User: What is the target, and where does the minibinder sit on it?

Target sequence: MTTNTEEKVPERIMVPFAEPLAGKKLTKRVLKIVRKAQESKHLFRGVKEVQKALRKKNTGLCLIAADVSPMDVISHLPVTCENFSVPYLFIPSKTDLGTAAKTRRSTCCVLISPKDDPKYFKHYEKCLNETIALQKPSDNDIEF

Starting binder: STKYLIEYLVNFYINYSRYIISVIESLSSRERRRRLIRYLRRFTRLFLKAYKALVEEYIRENQ

Here is the predicted structure of the unmutated complex.
Amino acid sequence: MTTNTEEKVPERIMVPFAEPLAGKKLTKRVLKIVRKAQESKHLFRGVKEVQKALRKKNTGLCLIAADVSPMDVISHLPVTCENFSVPYLFIPSKTDLGTAAKTRRSTCCVLISPKDDPKYFKHYEKCLNETIALQKPSDNDIEF
Amino acid sequence: STKYLIEYLVNFYINYSRYIISVIESLSSRERRRRLIRYLRRFTRLFLKAYKALVEEYIRENQ
Repeated sequence: MTTNTEEKVPERIMVPFAEPLAGKKLTKRVLKIVRKAQESKHLFRGVKEVQKALRKKNTGLCLIAADVSPMDVISHLPVTCENFSVPYLFIPSKTDLGTAAKTRRSTCCVLISPKDDPKYFKHYEKCLNETIALQKPSDNDIEF
Repeated sequence: STKYLIEYLVNFYINYSRYIISVIESLSSRERRRRLIRYLRRFTRLFLKAYKALVEEYIRENQ
């Protein structure tokens, strides 16, 4: 069972700017929160809703699917999120994101809103903190 | 046509890189600026790769 999936169509095309990209464990955790946020109406789905929410200064965690084509559909999202100080995280599959967000089609991005429920907020904050940690490069990687 | 795609790609790159630069200039956080500078570099490399491929295709179409 090494199918590993090598013959899958390869993920083929994750956008090259998919940084930070969630690993397998973080992907599972953020998708769980997407499902809970959708059930409680704390989820914005799709580029138009997410951009509108960011312009209205909503806070949250933005998830962006890395396998979107054409890439200019999502290429502005990291820049917009940085402009509004919202953490963002790429995940591998728009289909998985759409399933978690309960849309009929795949979804290229969502914004997860915080919510006062203690259990929800604890899981949300954990994912948010892991995302923020992934966005901090090592100091010695940079140069100027 | 391929020529149209080249014109679209160049215009998209110019307009969007200007937007990225304007956001970089407005940010006070060094860490966020660094992330956007890295993003802009990656975006530019993608543009150059796509541009080169389209120019090569345009040349083939006109031989």

Reply: The target is H/ACA ribonucleoprotein complex subunit 2 from Anaeramoeba. Every structure and outcome here is computed, not measured.

The binder's two helices cover a nonpolar patch formed by target Phe17, Pro78 and Val79. Around it lie the target's polar Ser75 and His76 and acidic Glu19, Asp72 and Glu82.

User: The first round swaps binder residues with L36F+R42F. What happens?

Reply: Leu36 rests on target Val79 and Glu82, and Arg42 forms a salt bridge with target Glu19. The pair is disfavored by the calculation. No reliable pose emerges; added bulk or lost charge pairing could be responsible.

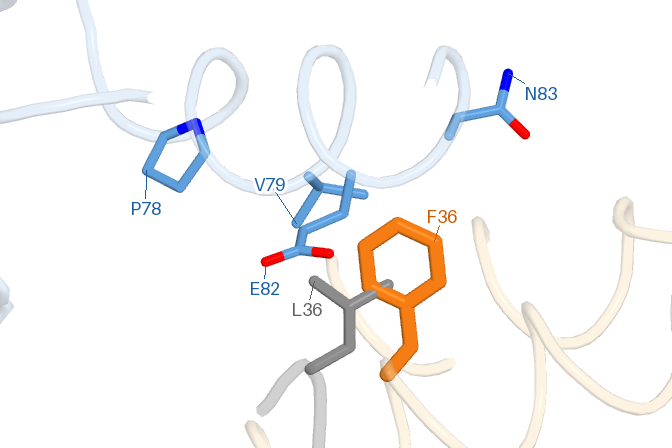
L36F is shown near target Val79 and Glu82, with the old side chain gray, the new one orange and target residues blue. Only one of the repeated predictions is pictured each time, with dashes for its possible hydrogen bonds; the description keeps to bonds found in a majority of the models.

User: What about E31D+R42N?

Reply: Glu31 grazes target Gln135, Lys136 and Pro137, while Arg42 pairs with target Glu19. Predicted binding is essentially unchanged, so the start remains the running best. Asp31 meets target Pro137 and Asn42 hardly reaches Glu19, suggesting that this salt bridge is dispensable.

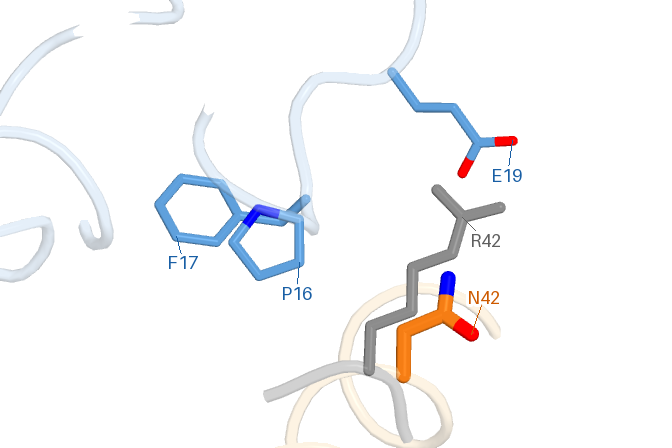
R42N is shown with target Pro16, Phe17 and Glu19.

User: And I14L+Y16E?

Reply: Ile14 has no lasting target contact. Tyr16, also in the first helix, lies against target Ser75 and His76 and hydrogen-bonds to their backbone. The result is a large predicted gain, and both swaps enter the running best.

Glu16 keeps the packing and the His76 backbone bond, and now hydrogen-bonds to Ser75 itself. Leu14 still makes no steady contact. A carboxylate accepting a bond from the serine hydroxyl is a plausible reason, though neither swap is tested alone.

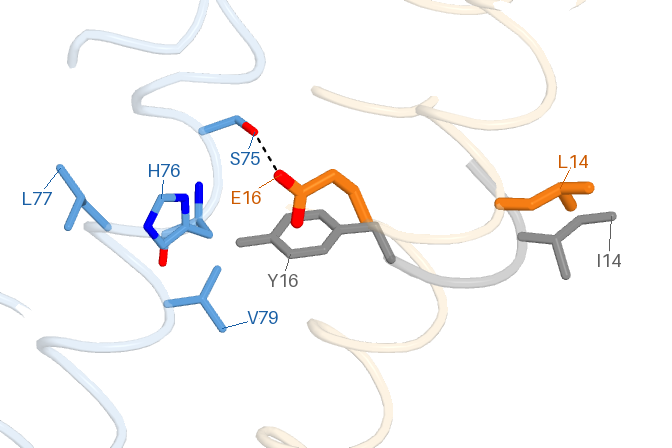
I14L+Y16E is shown with target Ser75, His76 and Val79.

User: How does I20W+R34F+R35H fare?

Reply: Ile20 sits on target Val79, Arg34 brushes target Pro137, and Arg35 touches target Gln135 and pairs with target Glu82. The variant underperforms badly in silico, with no dependable placement. Tryptophan may crowd Val79, and histidine would replace arginine's charge poorly.

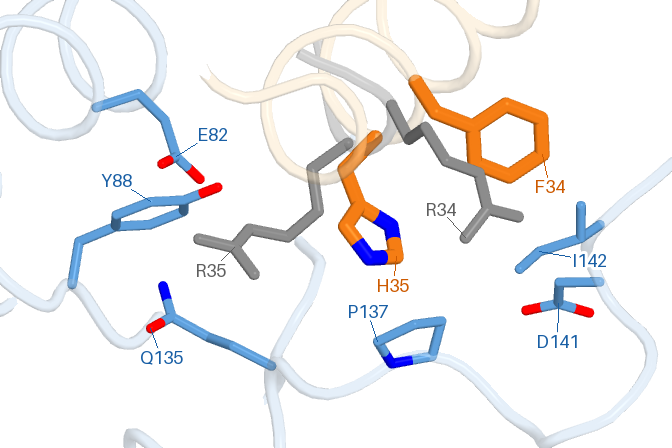
R34F+R35H is overlaid on the earlier pose near target Glu82, Gln135 and Pro137.

User: What does F12S+V23L+Y39A do?

Reply: Phe12 contacts target Met71, Asp72 and Ser75; Val23 meets target Val79 and Asn83; Tyr39 covers the nonpolar patch. These swaps are predicted to impair binding severely. The pose is uncertain, probably because removing two aromatic rings strips away much of the packing.

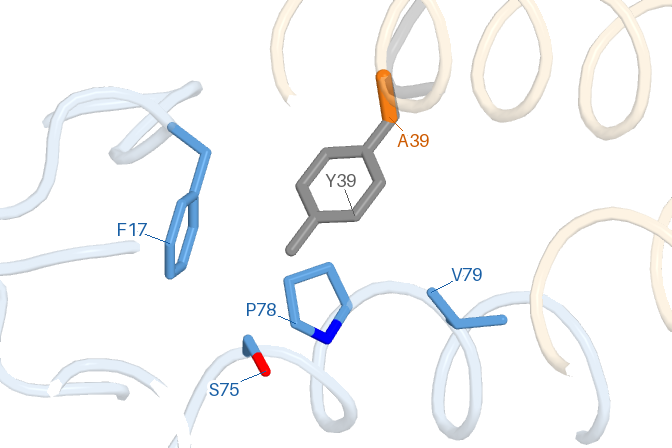
Y39A is overlaid on the earlier pose near target Phe17, Pro78 and Val79.

User: And R30E+E31Q+R35W?

Reply: Arg30 has no steady partner, Glu31 lies on target Pro137, and Arg35 engages target Glu82 and Gln135. This set is favored by the calculation and becomes the running best.

Glu30 and Gln31 make no lasting contact, and Trp35 only skims Glu82. The binder shifts, bringing its Tyr8 onto target Met71 and its Phe12 onto target Phe17. That repositioning may help, but the swapped residues' own contacts do not explain the gain.

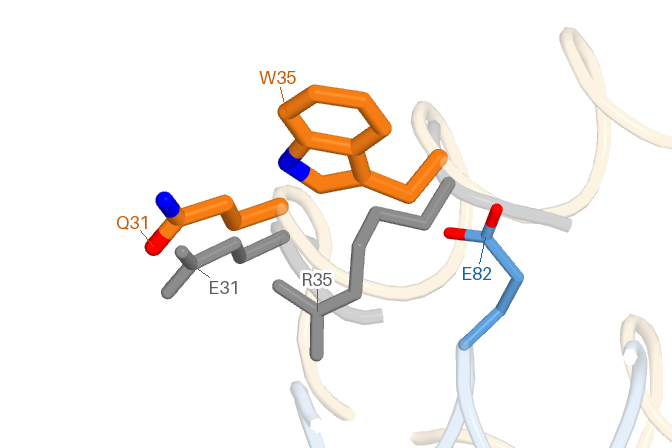
E31Q+R35W is shown near target Glu82, with the old binder overlaid on the new pose.

User: What comes of Y8I+E16Q+R42K?

Reply: Tyr8 touches target Met71, Glu16 hydrogen-bonds to target Ser75 and His76, and Arg42 now bonds to the backbone of target Gln135. A large predicted loss follows. In a shifted pose, Ile8 loses contact, Gln16 keeps only the Ser75 bond, and Lys42 pairs with target Glu19. Binder Phe12 and Phe43 both leave target Phe17, which may be the main cost.

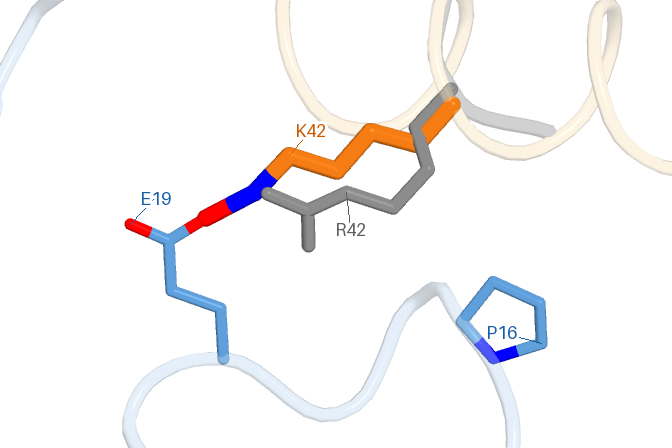
R42K is shown near target Pro16 and Glu19, with the old binder overlaid on the new pose.

User: How about F43I+A50G?

Reply: Phe43 leans on target Phe17, and Ala50 grazes target Pro16. The calculation strongly disfavors the pair. Ile43 still reaches Phe17, but Gly50 has no steady contact, and the pose shifts, taking binder Phe12 off Phe17. Smaller side chains may support this face poorly, and glycine tends to loosen helices.

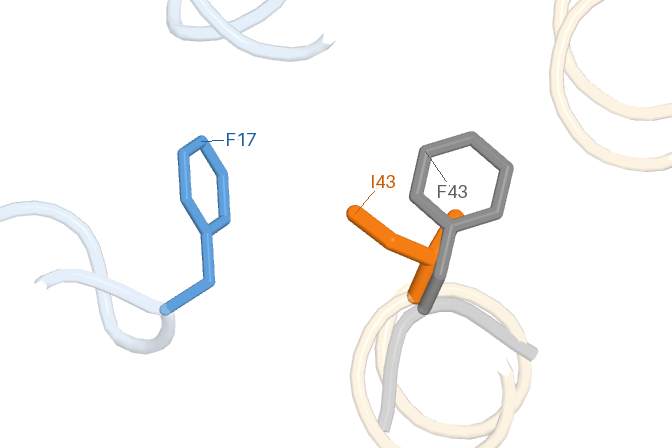
F43I is shown beside target Phe17, with the old binder overlaid on the new pose.

User: What happens with E16D+R38E+T44V?

Reply: Glu16 bonds to target Ser75 and His76, Arg38 rests on target Pro137, and Thr44 on target Phe144. This round brings a steep predicted loss and no trustworthy pose. Aspartate may be too short for glutamate's bonds, though the other swaps could also contribute.

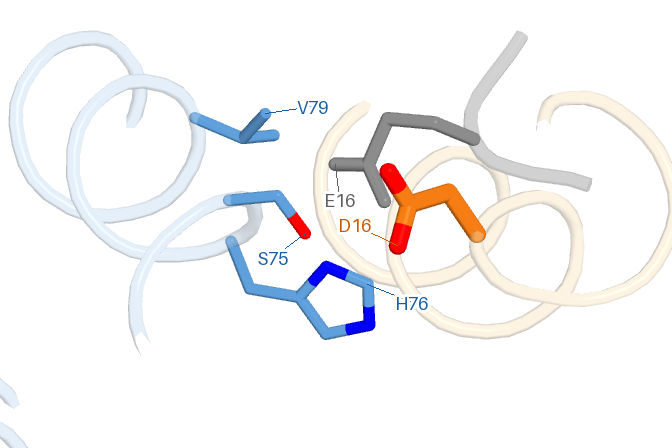
E16D is overlaid on the earlier pose near target Ser75 and His76.

User: And E16V+R32K+F43L?

Reply: Glu16 holds those same bonds, Arg32 brushes target Asn83, and Phe43 meets target Phe17. Binding is predicted to be greatly impaired, and the placement is unresolved. Valine's side chain cannot hydrogen-bond, and leucine gives up an aromatic contact; either might matter.

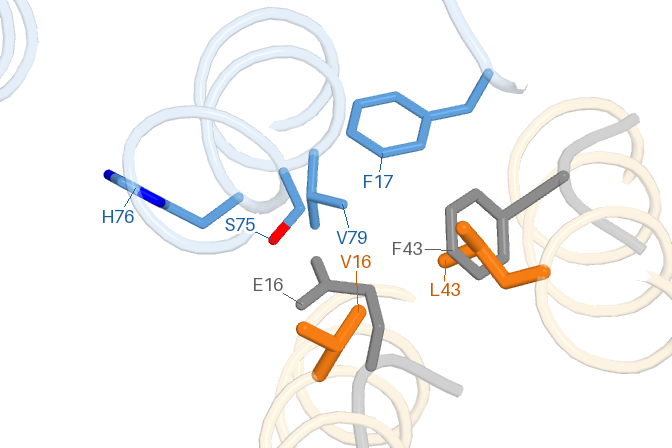
E16V+F43L is shown with target Phe17, Ser75 and His76.

User: What about R38M+R42Y+E57K?

Reply: Arg38 touches target Pro137, Arg42 bonds to the backbone of target Gln135, and Glu57 has no regular partner. The variant heavily underperforms in silico. Without a reliable pose, one can only infer that losing two arginines may suit this acidic rim poorly.

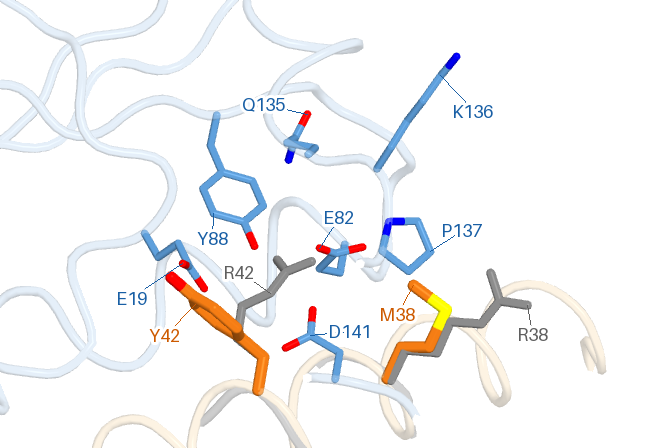
R38M+R42Y is overlaid on the earlier pose near target Glu82, Gln135 and Pro137.

User: How does I20L+L27Y+L46Y do?

Reply: Ile20 contacts target Val79, loop residue Leu27 skims target Asn83, and Leu46 lies against target Phe17 and Glu19. The calculation sharply disfavors this set and settles on no pose. The tyrosines may be too bulky, or leucine's different branching may fit Val79 less well.

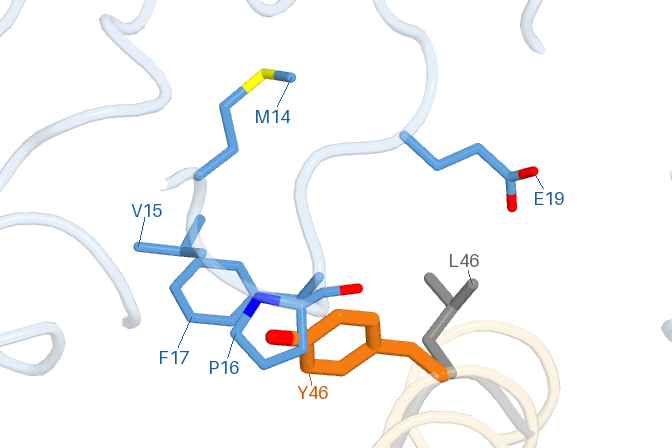
L46Y is overlaid on the earlier pose near target Pro16, Phe17 and Glu19.

User: And F12M+I20T+A50V?

Reply: Phe12 spans target Phe17, Met71, Asp72 and Ser75; Ile20 covers target Val79; Ala50 just reaches target Pro16. The predicted loss is large, leaving no credible placement. Losing a broad ring and putting polar threonine against Val79 are both plausible causes.

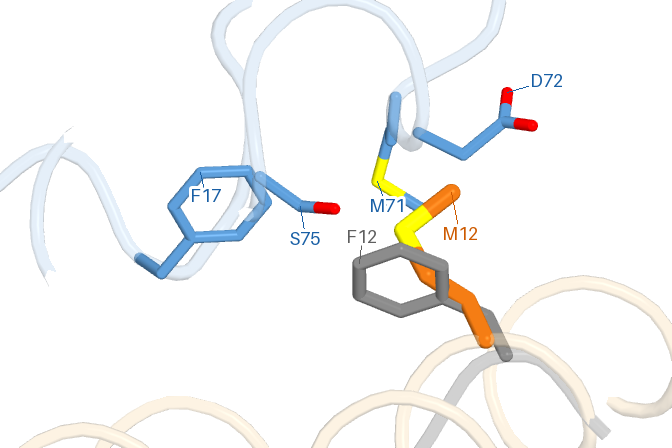
F12M is overlaid on the earlier pose near target Phe17, Met71 and Ser75.

User: What does Y19F+R32K+Y39E do?

Reply: Tyr19 lies on target His76 and Val79, Arg32 grazes target Asn83, and Tyr39 covers target Pro78, Val79 and Glu82. The swaps are predicted to impair binding greatly, with the pose left uncertain. Glu39 would put a negative charge beside nonpolar residues and Glu82, a likely mismatch.

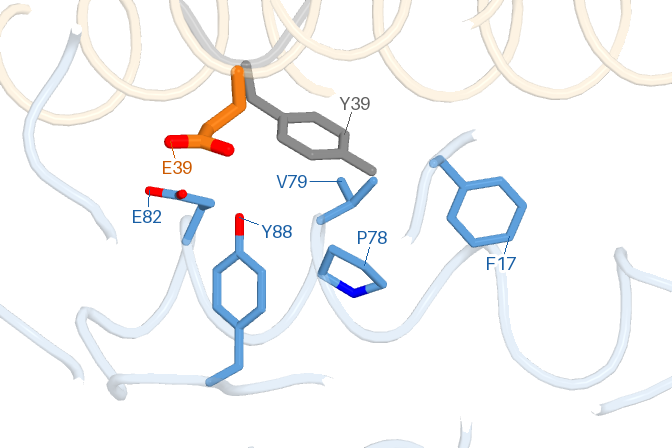
Y39E is overlaid on the earlier pose near target Pro78, Val79 and Glu82.

User: How about S1G+T44V?

Reply: Ser1 makes no steady contact, while Thr44 touches target Phe144. This pair underperforms by a wide margin in silico and has no dependable pose. The contacts do not explain so large an effect, although both variants carrying T44V fare poorly.

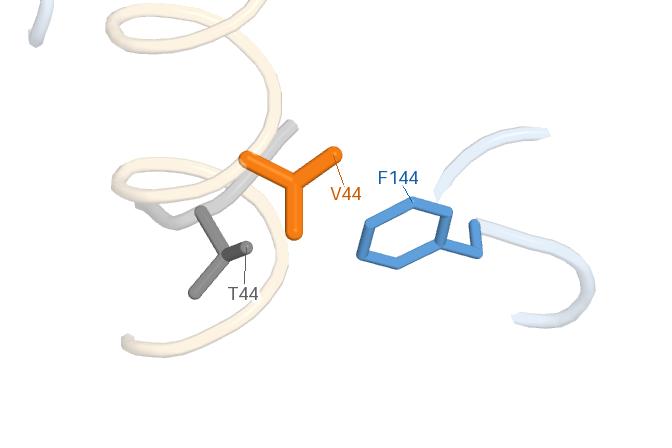
T44V is overlaid on the earlier pose beside target Phe144.

User: And E16D+E57D?

Reply: Glu16 bonds to target Ser75 and His76, and Glu57 lacks a steady partner. The calculation strongly disfavors the pair, giving no clear placement. Both swaps preserve charge, so reach at position 16 may matter, as may aspartate's weaker tendency to form helices.

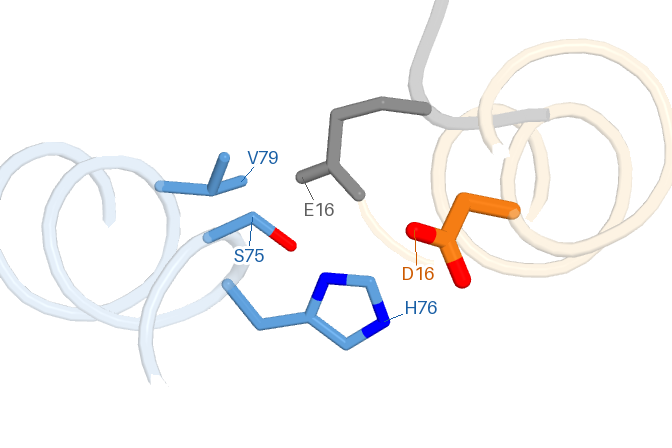
E16D is overlaid on the earlier pose with target Ser75, His76 and Val79.

User: What comes of L5D+W35R+L46R?

Reply: Leu5 has no lasting contact, Trp35 skims target Glu82, and Leu46 meets target Phe17 and Glu19. The variant outperforms the running best in silico and replaces it.

Asp5 forms a salt bridge with target Arg12 and touches target Pro10 and Ile13. The restored Arg35 hydrogen-bonds to target Ser85 and the backbone of target Glu82 and Asn83. Arg46 lies along target Pro16, Phe17 and Glu19. New polar contacts at both edges probably help, though no single swap can take the credit.

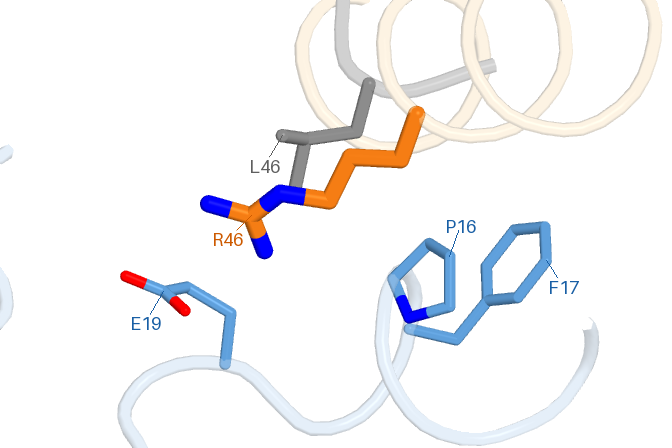
L46R is shown with target Pro16, Phe17 and Glu19.

User: What about Y8L+F43Y?

Reply: Tyr8 now rests on target Val9 and Ile13 and bonds to the backbone of target Met71, while Phe43 contacts target Phe17. The outcome is a large predicted loss. Leu8 only brushes Ile13. Tyr43 keeps its contact, but binder Arg46 and Phe47 lose Phe17, and binder Tyr39 loses target Val79. The missing Tyr8 anchor or the added hydroxyl at position 43 could be responsible.

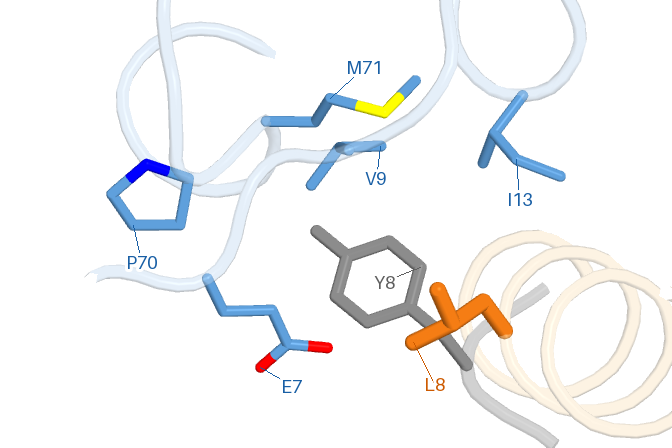
Y8L is shown with target Val9, Ile13 and Met71.

User: Which design is best overall, and what does this target want?

Reply: The design from round 17 is best, a large predicted gain over the start. It carries L5D+I14L+Y16E+R30E+E31Q+L46R.

Its sequence: STKYDIEYLVNFYLNESRYIISVIESLSSEQRRRRLIRYLRRFTRRFLKAYKALVEEYIRENQ

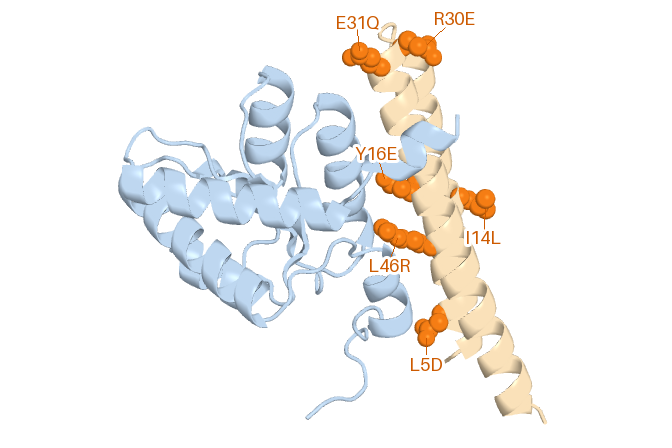
The whole final complex has the target pale blue, the binder pale orange and side chains that differ from the start as orange spheres.

The predictions favor a nonpolar core: binder Phe12, Phe43 and Phe47 around target Phe17, and binder Tyr19, Ile20, Leu36 and Tyr39 around target Val79. Beside it, they favor glutamate at binder position 16, bonding to target Ser75 and His76, and tyrosine at position 8, combining packing with a backbone hydrogen bond.

At the rim, the favored design matches charges. Binder Asp5 and Glu57 pair with target Arg12, while binder Arg35, Arg42 and Arg46 line the region around target Glu82 and Glu19.

The predictions argue against shortening or neutralizing binder Glu16, removing the core's rings, replacing Ile20 or Thr44, and adding aromatic bulk at positions 36, 42 or 46. Because the swaps come in groups, these preferences for individual positions remain inferences.